# Side-chain substitutions in a minibinder against Replication factor A protein 3

Target, Replication factor A protein 3 from Bdelloidea (possibly a single domain): MTHHYRINGSMIQQFSGKPVSIIGTVSKVHPSGNVLDLETSDQQHIVVRSSDHIVDVSPGNIIEVLGEVDNRNQIACDTIVTFESEQTANFDMDMYNQAVMLFQHYPQDYLVNL

Starting binder, 66 residues: DIREEFAEIFEELLGGEDPEKLLEKLGELLKHSEMSKFFEELKARAKNEEDLRNVLKIFYILFQSF

Co-folded model of the target and the binder:
């Protein structure tokens, strides 16, 4: 099982070449269907690229992107995790960002495996 | 499996169960883990019942993706 570092947009450059998890709100799905724009938990705008066609994702959806930071500070996406609307109803993205920032004080490799 | 217990807690939240009661259950699940201190720090930021619901949602999301 590959461990993905849970980060926000401001942390992307520090994790170049590493497997990451980023949660954000979809701002745009590009017409090609394999690229989307994501607003991260700290309100940064990033590009997510997939080798496959991205399905079941619309602007306004909250999603989790599992992938690798590339040399352009974009995310080469392996997996997109979607949530049921009930799971994200009234979701506080700012509080989630605080959780991500708190995570940096803990060894994520061990915390995720508990 | 701890993931199954997290999923059960989240289902109870969706069913209208008291979020303070569910957070007590989650705290018990985490009390011997390295996540316990993180859980308490995040919970301490909750100012109202809606914030408590968001703590539960955040934990569900955190453990859903491994």

The site on the target comprised a largely hydrophobic helical face (Met95, Tyr96, Ala99, Leu102, Phe103), the preceding stretch from Glu86 to Asp92, and residues from Tyr106 to the C-terminus, with Arg6 and Glu64 nearby. The starting binder engaged it mainly through helices 3 and 4. All structures and outcomes here are model predictions, plausible but never checked by measurement. Each trial was made on, and compared with, the best design so far, called the baseline.

1. S33D/K37H was predicted to be neutral, and the baseline stood. In a binder loop, Asp33 formed a hydrogen bond to target Tyr110, where serine had only grazed target Leu114. On helix 3, His37 packed against target Tyr106 more fully than lysine had. Binder Leu14 lost contact with target Glu86, which may have offset these gains.

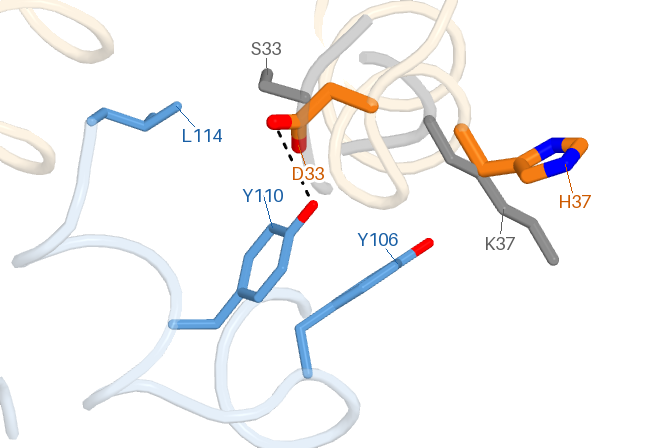
S33D and K37H beside target Tyr106, Tyr110 and Leu114, with old side chains in gray, new ones in orange and target residues in blue. In every panel, a dashed line is a polar contact in that particular model; the discussion ignores those that don't recur across predictions.

2. L42K/N54T came out behind in the prediction. Lys42 on helix 3 left the leucine's contact with target Ala99 for target Met95 and Gln98. On helix 4, Asn54 had hydrogen-bonded to the backbone of target Asn90 and Asp92, which the shorter threonine scarcely reached. The binder shifted, and either substitution could have been responsible.

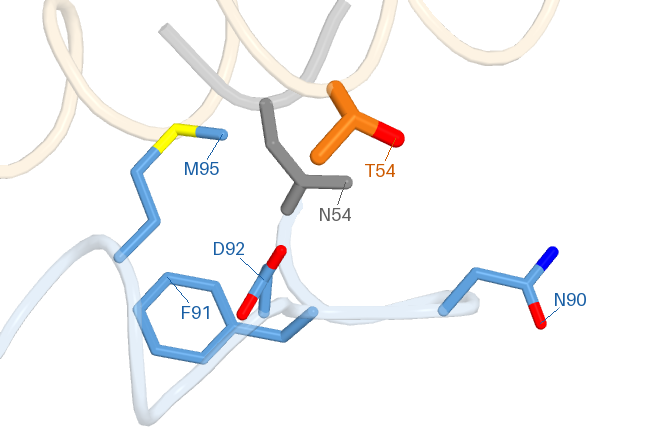
N54T with target Asn90, Phe91, Asp92 and Met95.

3. L62P was predicted to be strongly deleterious. Leu62 had packed against target Arg6, and the variant could not be placed reliably. Proline lacks a backbone amide hydrogen and probably disrupted the end of helix 4.

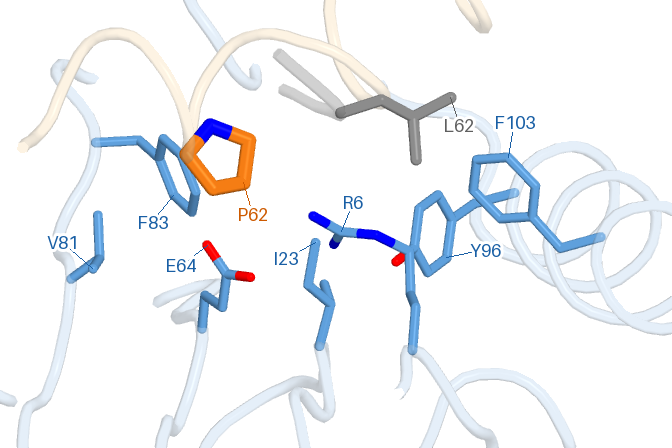
L62P, laid onto the earlier pose, near target Arg6, Glu64, Tyr96 and Phe103.

4. With V55W/I58L, both on helix 4, predicted affinity fell. Trp55 packed on target Met95, which valine had only brushed, and Leu58 kept the isoleucine's partners, target Phe91, Met95 and Tyr96. However, binder Asn54 lost its bond to target Asn90, and binder Arg45 left target Leu102. Added bulk or altered branching may have disturbed the fit.

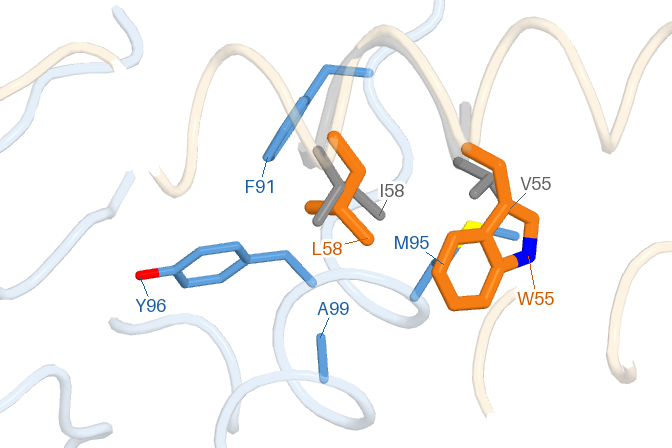
V55W and I58L against target Phe91, Met95, Tyr96 and Ala99.

5. L62I/F66Q was predicted to stabilize the complex and became the baseline. Ile62 retained the contact with target Arg6 and added target Leu111. The terminal Gln66 also packed on Leu111, whereas phenylalanine had lain loosely by target Met1 and Val112. Binder Met35 gained target Leu114. Closer packing around the target's tail plausibly helped, although neither substitution was tested alone.

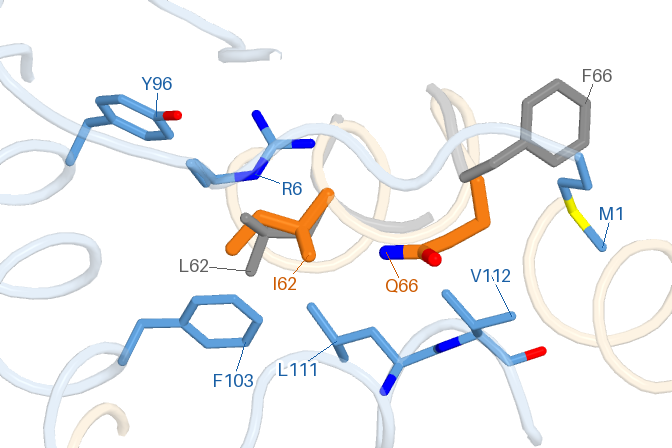
L62I and F66Q among target Arg6, Tyr96, Phe103, Leu111 and Val112.

6. F10W/S65T left predicted affinity about level and was not retained. On helix 1, the larger Trp10 extended the packing from target Gln87 to Glu86. Thr65, just beyond helix 4, kept the serine's hydrogen bond to target Arg6 but only packed against target Glu64, losing the bond there.

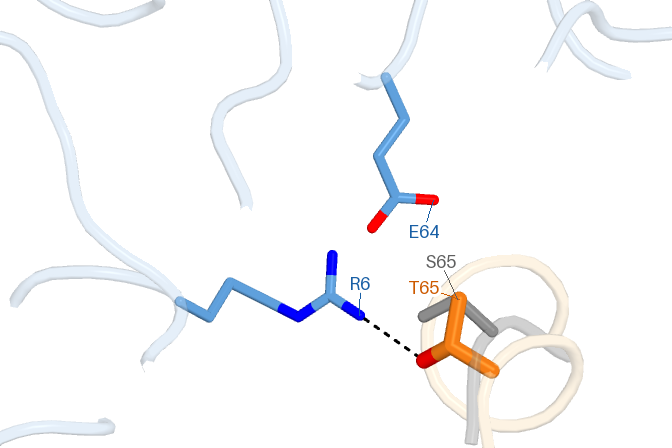
S65T beside target Arg6 and Glu64.

7. N54Y was predicted to destabilize the complex severely. The small asparagine amide had bonded to the backbone of target Asn90 and Asp92, and no dependable binding arrangement emerged with tyrosine. Its ring probably could neither fit against this loop nor reproduce those bonds.

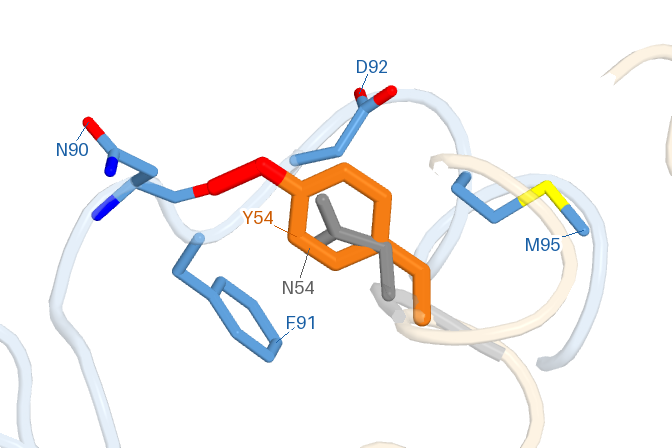
N54Y with target Asn90, Phe91, Asp92 and Met95.

8. E41D/L42I, on helix 3, fell behind the baseline in the prediction. Asp41 kept the hydrogen bond to target Tyr106 but lost the glutamate's packing on target Leu102. Ile42 touched Leu102 as well as the leucine's partner, target Ala99. The contacts explain little, though both new residues favor helices less than those they replaced.

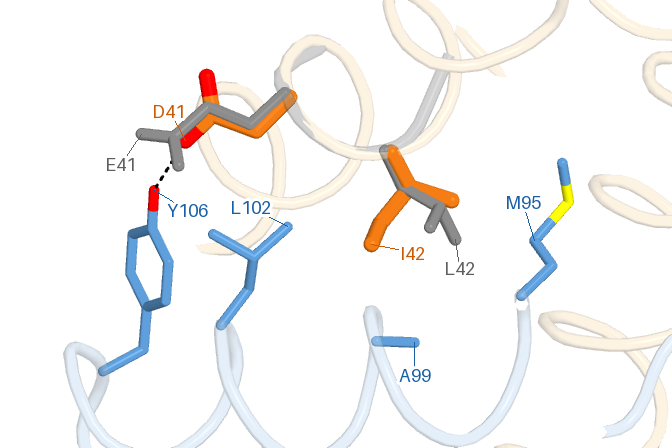
E41D and L42I facing target Met95, Ala99, Leu102 and Tyr106.

9. F63V was predicted to be neutral and was set aside. Phe63 on helix 4 had packed against target Leu111 and Leu114, whereas valine only skimmed Leu111. The ring's contacts were apparently dispensable.

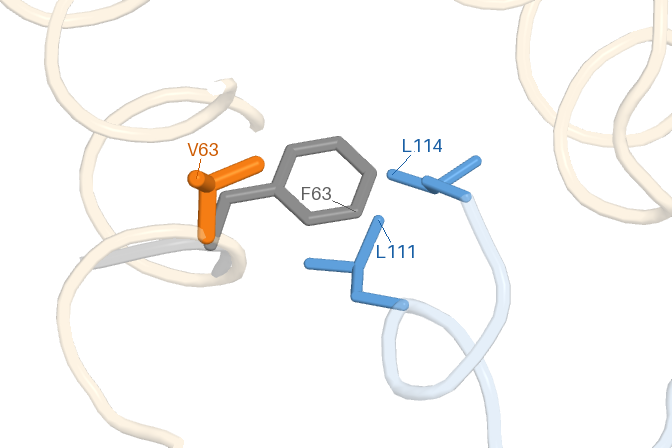
F63V near target Leu111 and Leu114.

10. S65T, now alone, made no appreciable difference to predicted affinity, so serine stayed. The threonine hydroxyl still bonded to target Arg6, but the bond to target Glu64 disappeared, suggesting that it contributed little.

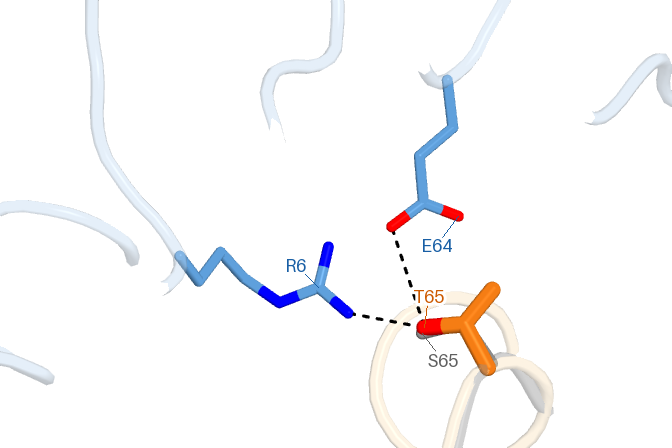
S65T with target Arg6 and Glu64.

11. K57Q came out level in the prediction and was not adopted. Lys57 on helix 4 had bonded to the backbone of target Ala89. Glutamine kept that bond, added another to the backbone of target Gln87 and packed on target Phe91. Meanwhile binder Ile61 left Phe91, and binder Asn54 traded its backbone bonds for the side chain of target Asp92, so gains and losses may have cancelled.

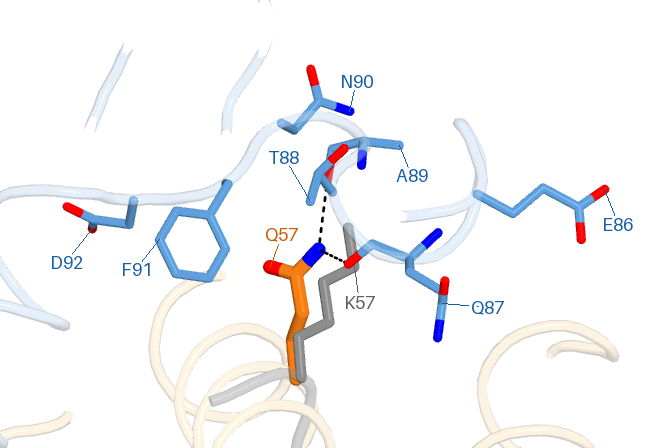
K57Q along the target segment from Glu86 to Asp92.

12. I2V was predicted to be neutral, leaving the baseline unchanged. Both residues packed on target Leu114 from the start of helix 1, so the extra carbon of isoleucine seemed unnecessary.

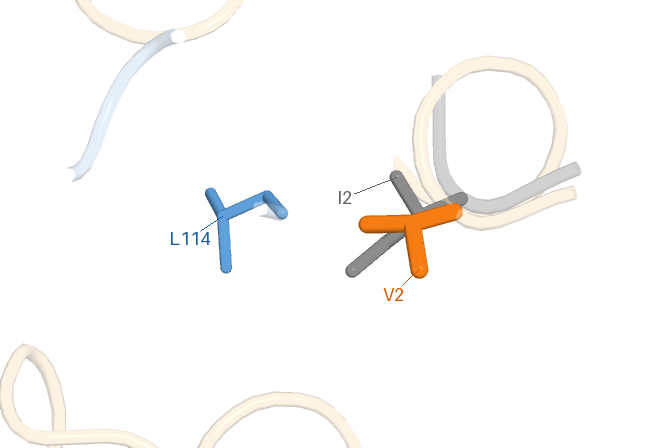
I2V beside target Leu114.

13. Predicted affinity fell with M35S/I62E. Met35 on helix 3 had packed against target Phe103, Tyr110, Leu111 and Leu114, a patch that serine hardly reached. Glu62 kept the isoleucine's contacts and added a salt bridge to target Arg6. That bridge evidently did not compensate for the lost packing, the cost of placing a charge among hydrophobic groups, or both.

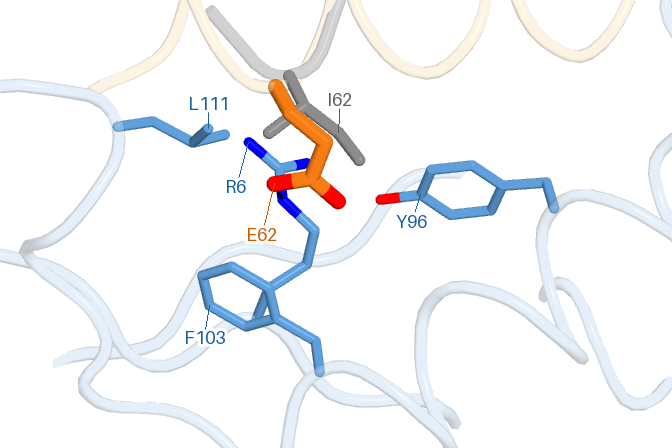
I62E among target Arg6, Tyr96, Phe103 and Leu111.

14. R45L was predicted to be beneficial and was carried forward. Arg45 on helix 3 had hydrogen-bonded to target Gln98 and packed on target Leu102. Leucine gave up the bond but packed against target Met95, Gln98 and Leu102, while binder Phe38 lost contact with target Ala99. A compact nonpolar side chain seemed to suit this surface better than a flexible, charged one.

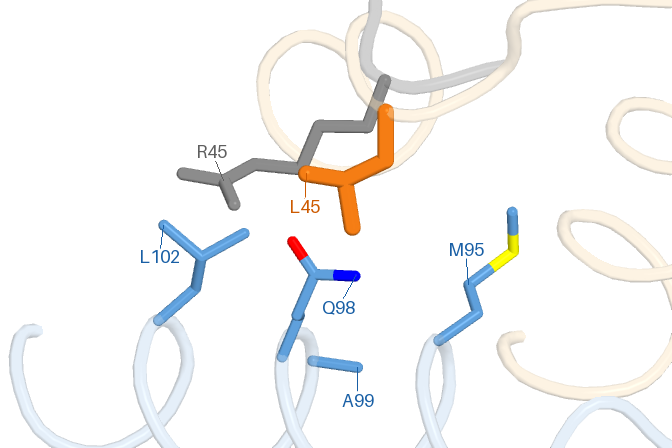
R45L against target Met95, Gln98, Ala99 and Leu102.

15. F6I/E34S came out ahead in the prediction and became the baseline. On helix 1, Ile6 made no persistent contact, where phenylalanine had grazed target Leu114. In the loop before helix 3, Ser34 exchanged the glutamate's packing on target Tyr110 for light contact with target Leu111 through Leu114. Binder Ile62 gained target Tyr96, but the contacts do not clearly explain the result.

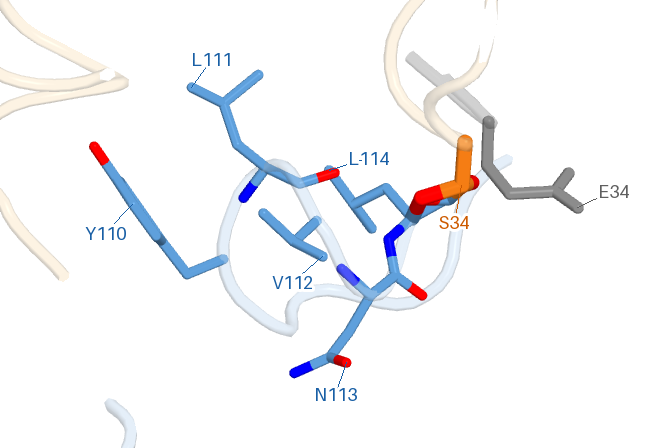
E34S beside the target tail from Tyr110 to Leu114.

16. With E41V/I58H, predicted affinity fell steeply, and the model found no credible placement for the binder. Valine could not supply the hydrogen bond from Glu41 to target Tyr106. Histidine put a polar ring where Ile58 had nestled against target Phe91, Met95 and Tyr96. Either change could have contributed.

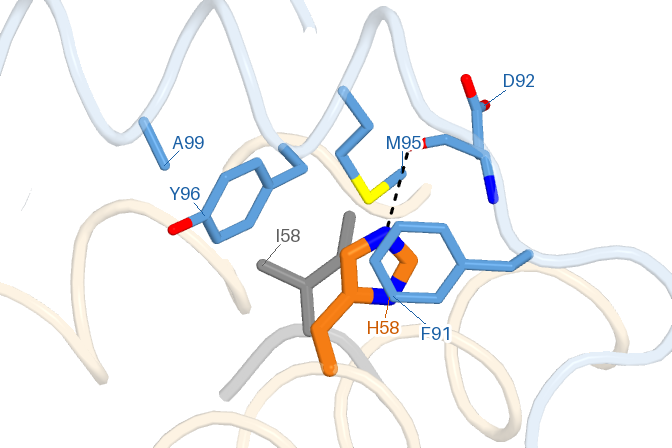
I58H with target Phe91, Asp92, Met95, Tyr96 and Ala99.

17. K57Q, repeated on the newer baseline, was again predicted to be neutral and was not kept. Glutamine added the same contacts with target Gln87 and Phe91, and binder Asn54 again switched from the target backbone to the Asp92 side chain. New contacts from binder Ile2 to target Leu114 and binder Arg53 to target Ala89 brought no evident advantage.

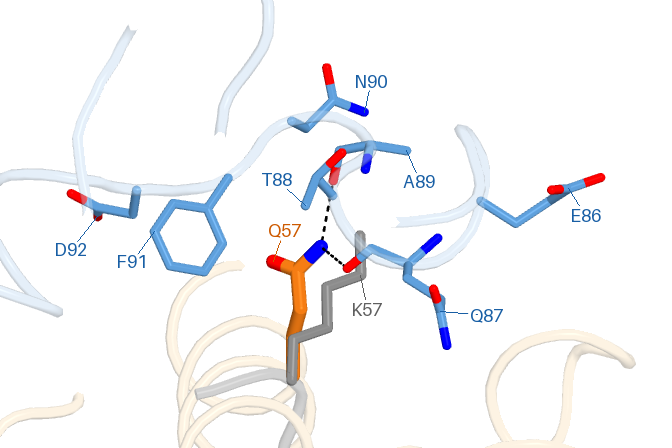
K57Q near target Gln87, Ala89, Phe91 and Asp92.

The best design overall came from trial 15 and carried F6I/E34S/R45L/L62I/F66Q. Its interface was modelled with confidence, and it came out far ahead of the starting binder in the prediction.

Final binder: DIREEIAEIFEELLGGEDPEKLLEKLGELLKHSSMSKFFEELKALAKNEEDLRNVLKIFYIIFQSQ

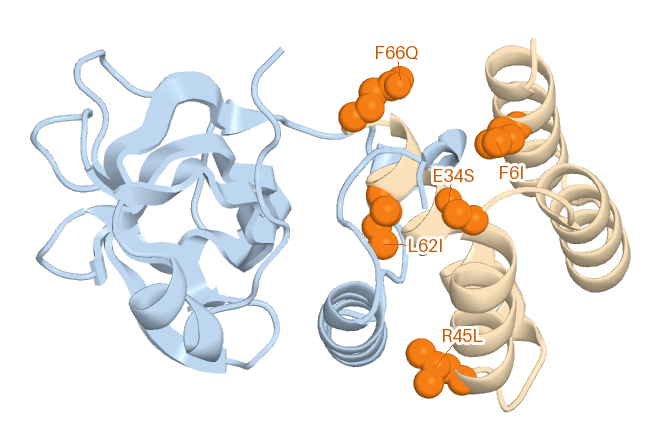
The final complex, with the target in pale blue, the binder in pale orange and side chains that differ from the start as orange spheres.

Against this target, the predictions favor a hydrophobic center presented by helices 3 and 4. Binder Ile58 covered target Phe91, Met95 and Tyr96, while binder Phe38, Leu42 and Leu45 lined the target surface from Met95 to Tyr106. Leucine at position 45 was the only predicted gain traced to a single substitution. Binder Met35 and Ile62 extended the nonpolar packing toward the target's tail and Arg6. Around this center, the favored designs kept polar side chains: binder Asn54 and Lys57 against the target loop backbone, Glu41 at target Tyr106, and a small hydroxyl at position 65 for target Arg6. Binder positions 2, 57, 63 and 65 tolerated the replacements tried.

The predictions argue most clearly against proline at binder position 62 and a bulky ring at 54. Less certainly, because the substitutions came in pairs, they disfavor polar or charged residues at 35, 42, 58 and 62, tryptophan at 55, and shorter side chains at 41.